# Side-chain swaps in a minibinder against holo-[acyl-carrier-protein] synthase

The starting design was a helical minibinder of 66 residues, set with its third helix against an alphaproteobacterial holo-[acyl-carrier-protein] synthase.

Target: MILGIGQDVCDATRIRSTINRFGARFTHRIYTQNERNKCEARRNKVDCYARRFAAKEACSKALGVGFRKGVFFKDIEVVNISTGKPTLKLSGGALLRLQSLCPSGLNPSIELSITDDRRLAFAIVIVSGIEKSFS

Starting binder: RKSDEEVADILFDNEYPEVAEFLGGGYMYSNFLVWLWKNDPEARKEMIKFFKEKGKEEIIEKLEEL

Co-folded model of the target and the binder:
């Protein structure tokens, strides 16, 4: 069952401006060490940060609370699996919120899709409760 | 006197577009604004000037409750 959906569009030029102005003060507050390591290794690091920003925003909306009530940007980590597909790893207040949304007897599931076009990064997040596997 | 999270939640709940504009994005992270206020004196001066110019001194008043 769908428990929440969120989407966000992030303009990479705004992320560039924020990084130029605040540097590590911004990136260390918003992104995890793993995310910074990934993006700093890319030729177009700003697009990498913008995609992750959009994903974090979309997830916060899917959780129904945004970045308040103990939900922080770093609690929502974008992780790439071996195929390169982006996924989300939740911790802290984001994880607690996800667990509180999921009815007993269901397992929470998060799906993420990211696309971009020129300067815009688009992310959609669907939070679902899935019946536990048994037979 | 209010905590960082209380002030950040107040700013978030009021949905000030001027906060997003100052931070360089659409919907921006109010906790980052609070952190800058407390930890970056130059950013604090810029905030005071910026929000006064926007007629949003109430944002400064909320930040001063920290």
């Amino acid at each position: 069952m769908i428990l929440g959906i969120g989407q966000d569009v992030c303009d990479a030029t705004r992320i560039r401006s924020t990084i130029n102005r605040f540097g590590a003060r911004f990136t260390h507050r918003i992104y995890t060490q793993n995310e910074r390591n990934k993006c700093e290794a890319r030729r177009n690091k700003v697009d990498c940060y913008a995609r992750r920003f959009a994903a974090k925003e979309a997830c916060s909306k899917a959780l129904g609370v945004g970045f308040r009530k103990g939900v922080f940007f770093k609690d929502i980590e974008v992780v790439n699996i071996s195929t390169g597909k982006p996924t989300l790893k939740l911790s802290g207040g984001a994880l607690l919120r996800l667990q509180s949304l999921c009815p007993s007897g269901l397992n929470p599931s998060i799906e993420l899709s990211i696309t971009d076009d020129r300067r815009l990064a688009f992310a959609i997040v669907i939070v679902s409760g899935i019946e536990k596997s048994f037979s | 006197r209010k905590s960082d999270e209380e002030v950040a939640d107040i700013l978030f709940d009021n949905e000030y577009p001027e906060v997003a504009e100052f931070l360089g994005g659409g919907y921006m992270y109010s906790n980052f604004l609070v952190w800058l206020w407390k930890n970056d004196p130059e950013a604090r001066k810029e905030m005071i000037k910026f929000f006064k110019e926007k007629g949003k001194e109430e944002i400064i008043e909320k930040l001063e409750e920290l």

On that helix, Phe32 lay against target Phe22, Arg25, Phe26 and Arg29, flanked by binder Trp35 and Leu36, while Tyr29 met target Ile30 and Phe73. Around this core, binder Asp13, Asp40 and Glu46 formed salt bridges with target Arg68, Arg25 and Arg21, respectively.

All structures and effects on binding here were computed predictions, not measurements. Each variant was built on and compared with the template, the best design up to that point.

## Glycine 25 to proline

The proline variant was expected to bind about as tightly as the template. Binder Gly25, in a loop, had only grazed target Arg14, whereas Pro25 rested against Ile15, Thr18, Phe26 and Phe53. The ring suited this largely nonpolar patch, but the added contact brought no clear gain and the swap was dropped.

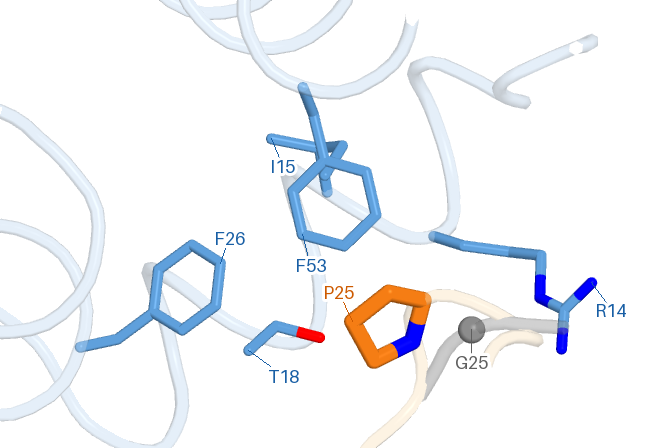
Glycine 25 (gray) to proline (orange), with target Arg14, Ile15, Thr18, Phe26 and Phe53 in blue. Throughout, dashed lines are the polar contacts of just the one model drawn; the discussion ignores those that don't recur across predictions.

## Lysine 52 to arginine

This variant was predicted to bind about as well as the template, which stayed unchanged. The swap conserved a positive charge on the fourth helix, where neither side chain made lasting contact with the target.

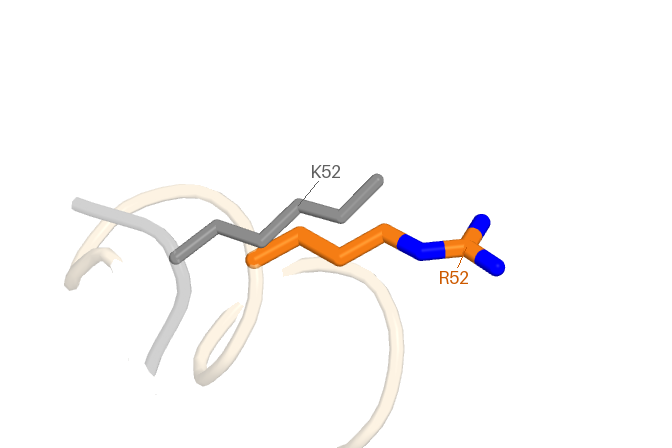
Lysine 52 to arginine, with no target residue close enough to draw.

## Phenylalanine 32 to histidine

The computed guess was that this swap greatly weakened binding. Binder Phe32 had sat among target Phe22, Arg25, Phe26 and Arg29, and with histidine there the binder could not be placed reliably. A smaller, more polar ring was probably a poor partner for the target's phenylalanines.

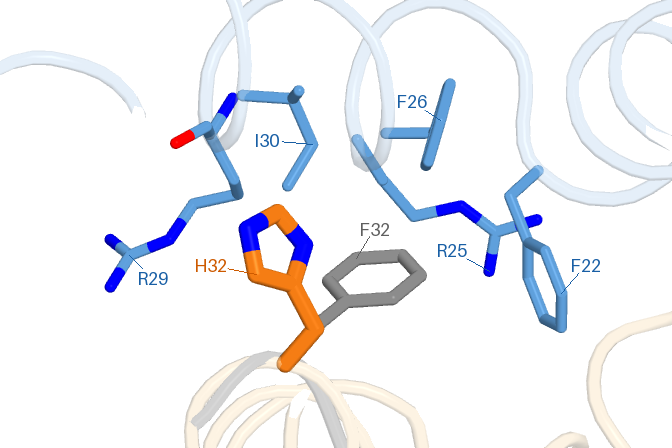
Phenylalanine 32 to histidine, overlaid on the template's pose, with target Phe22, Arg25, Phe26, Arg29 and Ile30.

## Glycine 24 to serine

Serine made little difference to modelled binding. Where the loop glycine had brushed target Arg14 and Thr18, Ser24 hydrogen-bonded to Arg21. Binder Asp9 also met target Arg68, and the Gly25 backbone bonded to target Arg14. These polar contacts may only have replaced ones with water, and the template stood.

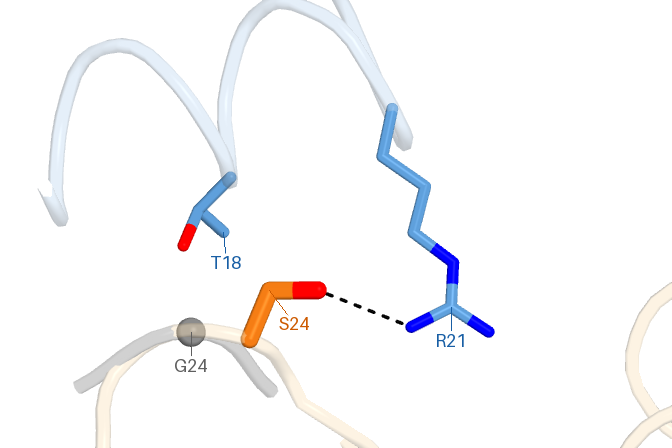
Glycine 24 to serine, with target Thr18 and Arg21.

## Glutamate 46 to glutamine

With this swap, predicted affinity stayed roughly put. The salt bridge from the fourth helix to target Arg21 became a hydrogen bond, and binder Tyr27 gained contact with target Phe53. The charge therefore seemed dispensable, though the template kept its glutamate.

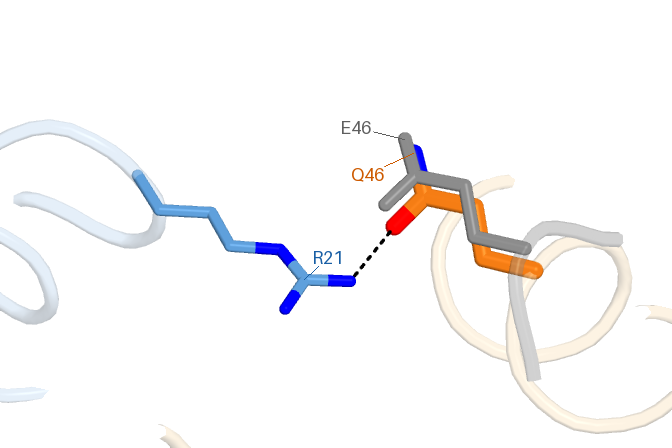
Glutamate 46 to glutamine, with target Arg21.

## Phenylalanine 12 to glutamine, leucine 23 to isoleucine, glycine 25 to tyrosine

This variant was expected to bind more weakly than the template. Gln12 still lay on target Arg68, now joined by binder Asp9, and Ile23 kept the backbone hydrogen bond to target Thr18. Tyr25 reached much further than glycine, touching target Cys10, Arg14 and Phe53 and bonding to the Val9 backbone. The contacts did not explain the loss, and no single swap could be blamed.

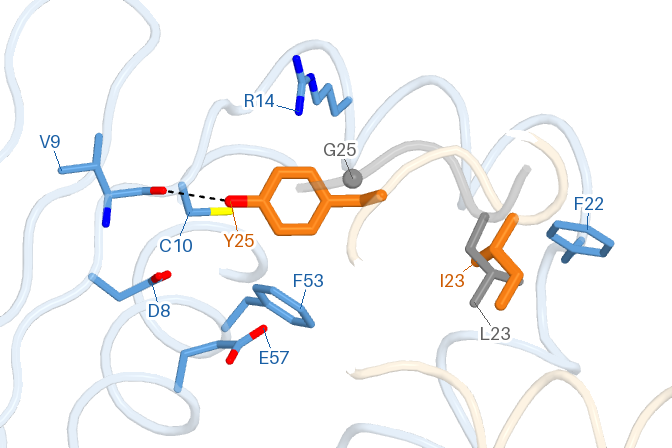
Glycine 25 to tyrosine and leucine 23 to isoleucine, with target residues including Val9, Cys10, Arg14 and Phe53.

## Tyrosine 29 to arginine

The arginine variant was predicted to bind less tightly than the template. Tyr29 had covered target Ile30 and Phe73, and no dependable arrangement emerged for its replacement. Trading an aromatic ring for a charge probably disrupted that nonpolar contact.

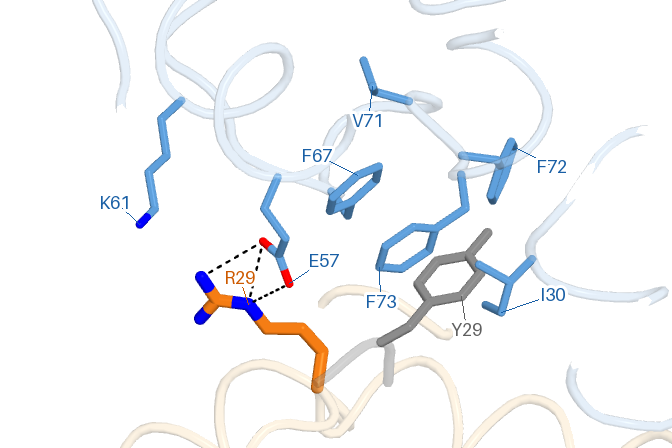
Tyrosine 29 to arginine, with target residues including Ile30, Glu57, Lys61 and Phe73.

## Phenylalanine 12 to leucine, phenylalanine 22 to methionine, aspartate 40 to glutamate

The prediction was that these swaps weakened binding. In the template, binder Phe12 and Phe22 had leaned on target Arg68 and Arg21, and Asp40 had paired with target Arg25. The variant's placement was uncertain. Losing flat rings beside arginines may have hurt, as may lengthening the acid, but the effects could not be separated.

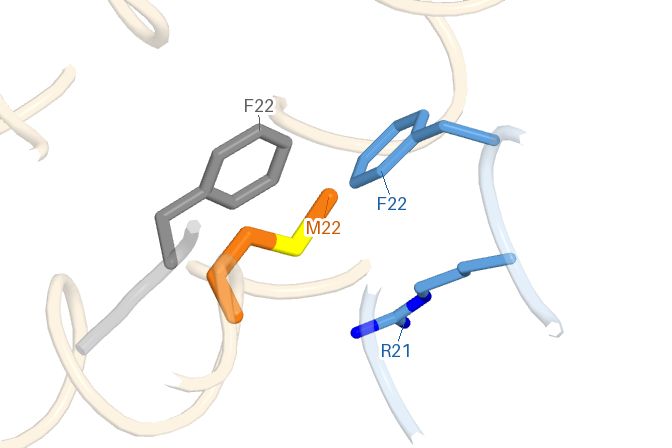
Binder phenylalanine 22 to methionine, with target Arg21 and Phe22.

## Tyrosine 29 to lysine, leucine 36 to glutamine, glutamate 46 to lysine

Together these swaps made computed binding far weaker, and no convincing complex formed. Polar side chains replaced those that had covered target Ile30, Phe73 and Phe22, and a positive charge replaced the acid paired with target Arg21. Each was a plausible mismatch for a hydrophobic site ringed by arginines.

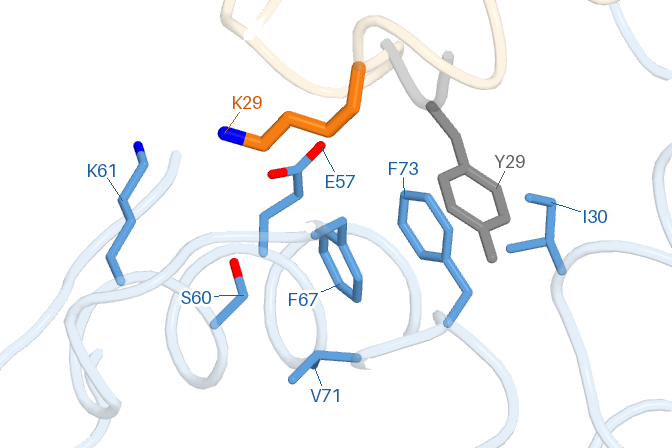
Tyrosine 29 to lysine, with target residues including Ile30, Glu57, Lys61 and Phe73.

## Glycine 25 to proline, tyrosine 27 to arginine, tyrosine 29 to tryptophan

With these swaps, predicted affinity rose sharply, and the variant became the template. The binder shifted on the target. Whereas Tyr29 had met target Ile30 and Phe73, Trp29 settled against Arg14, Ile15, Thr18, Phe26 and Phe53. Pro25 rested on target Arg14, and the Arg27 backbone hydrogen-bonded to target Glu57, which Tyr27 had leaned on.

Elsewhere, the backbones of binder Ala20 and Leu23 bonded to target Arg14, and binder Met28 reached target Lys56. Binder Phe12 and Asp13 let go of target Arg68, and binder Phe22 no longer pressed on target Arg21.

The broad indole plausibly suited its new, mostly hydrophobic patch, but it was never tested alone. Proline by itself had been neutral, so the gain apparently needed at least one of the other swaps.

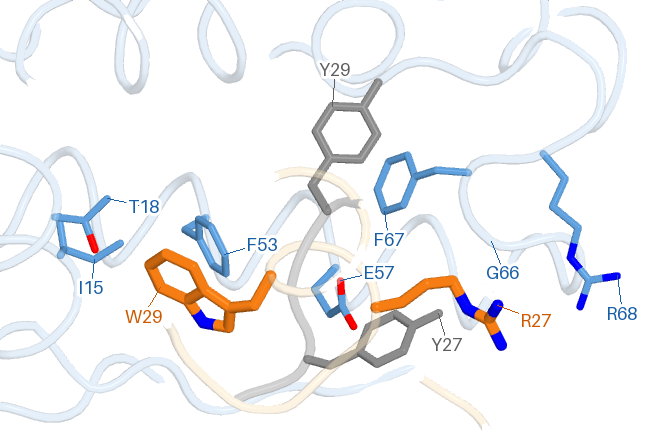
Tyrosine 29 to tryptophan and tyrosine 27 to arginine, with target residues including Ile15, Thr18, Phe53 and Glu57.

## Aspartate 9 to glutamate, arginine 27 to aspartate, phenylalanine 32 to leucine

This variant was expected to bind far more weakly than the new template. Glu9 preserved a salt bridge to target Arg68, while Asp27 kept the backbone bond to target Glu57 and added a hydrogen bond to the Phe67 backbone. Leu32, however, touched only target Phe26, where Phe32 had also spanned Thr18, Phe22, Arg25 and Arg29. That lost packing was the likeliest cause, although the variant did not isolate it.

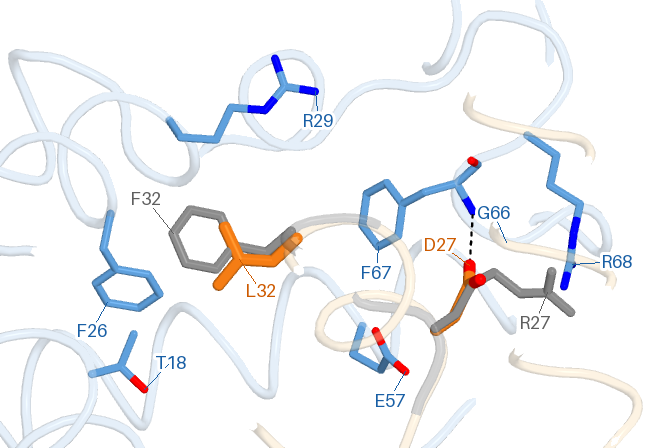
Phenylalanine 32 to leucine and arginine 27 to aspartate, with target residues including Phe26, Arg29, Glu57 and Phe67.

## Lysine 45 to glutamate

The glutamate variant was predicted to bind about as well as the template and was not kept. Neither residue at this fourth-helix position engaged the target consistently, which probably explained why reversing the charge mattered so little.

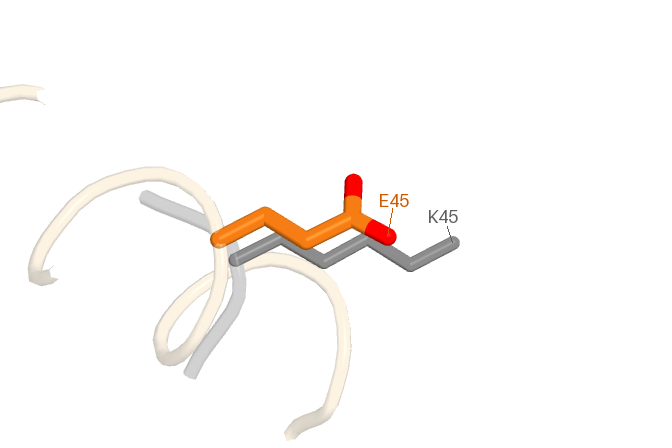
Lysine 45 to glutamate, with no target residue near enough to show.

## Serine 30 to threonine

The computed guess was that threonine strengthened binding, and this variant became the template. Although on the third helix, neither Ser30 nor Thr30 held a stable contact with the target, so the contacts offered no explanation. The extra methyl group might have steadied the binder's own packing.

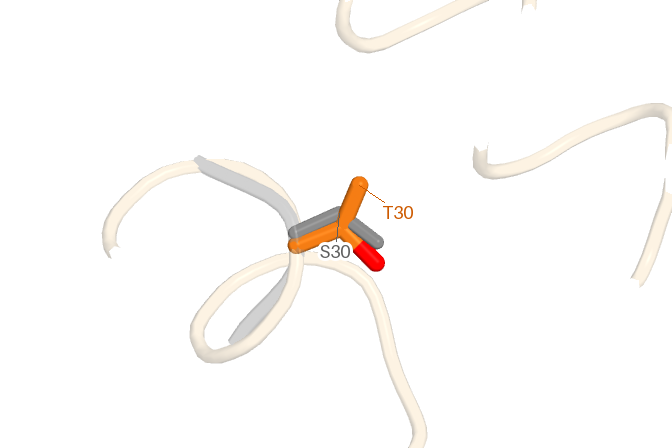
Serine 30 to threonine, with no target residue within drawing distance.

## Glutamate 5 to arginine

Arginine made modelled binding essentially no different. On the first helix, Glu5 had touched target Arg68 and bonded to the Lys69 backbone. Arg5 instead bonded to the backbones of target Phe67 and Val71 and lay on Phe72, while binder Asp13 regained its salt bridge to target Arg68. This stretch of the target seemed to accept either charge, and Glu5 stayed.

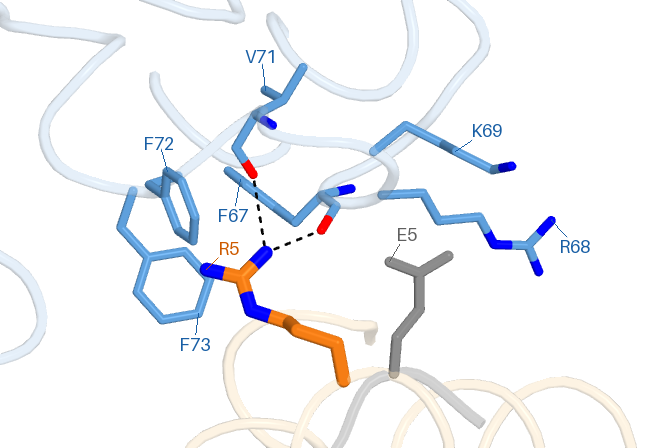
Glutamate 5 to arginine, with target residues including Phe67, Arg68, Lys69, Val71 and Phe72.

## Phenylalanine 32 to lysine

With lysine here, predicted affinity fell steeply. Binder Phe32 had been nested among target Thr18, Phe22, Arg25, Phe26, Arg29 and Ile30, and the variant found no trustworthy fit. Lysine probably both forfeited the ring's packing and brought a positive charge toward the arginines.

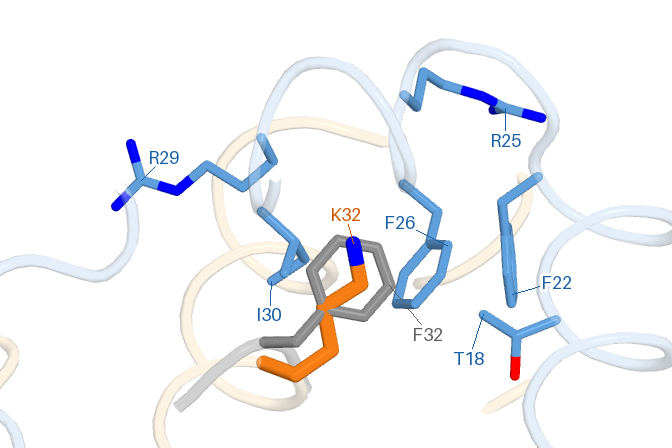
Phenylalanine 32 to lysine, overlaid on the template's pose, with target residues including Phe22, Arg25, Phe26 and Arg29.

## Aspartate 9 to methionine, phenylalanine 22 to leucine, phenylalanine 32 to valine

This variant was expected to bind far more weakly than the template, and its position on the target was unresolved. Methionine could not replace Asp9's salt bridge to target Arg68, while binder Phe22 had only skimmed target Arg21. Valine was probably too small for the space Phe32 had filled, in line with the other losses at that position, though the blame could not be apportioned.

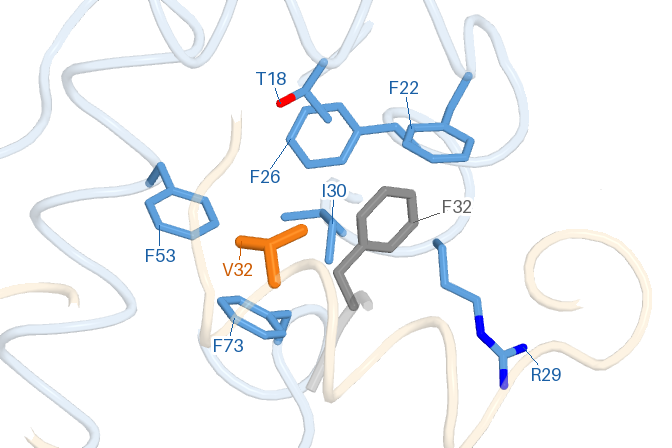
Phenylalanine 32 to valine, with target residues including Thr18, Phe22, Phe26, Arg29 and Ile30.

## The final design

The best design was the Thr30 variant, which also carried Pro25, Arg27 and Trp29. It was predicted to bind far more tightly than the start, with a confidently modelled interface.

Final binder: RKSDEEVADILFDNEYPEVAEFLGPGRMWTNFLVWLWKNDPEARKEMIKFFKEKGKEEIIEKLEEL

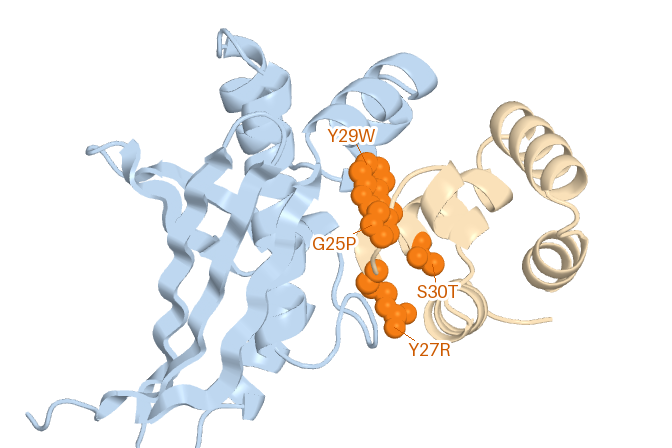
The final complex, with the target pale blue, the binder pale orange and side chains that differ from the start as orange spheres.

## What the predictions favored

The predictions favored a binder helix presenting large nonpolar side chains to the target's phenylalanine-rich surface. Phenylalanine at binder position 32 was the clearest preference, since every variant replacing it fared far worse. Trp29, introduced together with Pro25 and Arg27, covered target Ile15, Phe26 and Phe53. Binder Met28, Trp35 and Leu36 extended the core, and threonine was preferred to serine at position 30 despite making no lasting contact.

At the rim, binder Asp9 and Asp40 paired with target Arg68 and Arg25, and the Leu23 backbone held target Arg14. Charge matching was not absolute, as binder Arg27 lay on target Phe67 close to the like-charged Arg68. Swaps at binder positions 5, 24, 45, 46 and 52 changed little.

The predictions argued against smaller or polar residues at position 32, against positive charge at position 29 (tested only in the starting pose), and against taking extra contacts alone as a sign of tighter binding.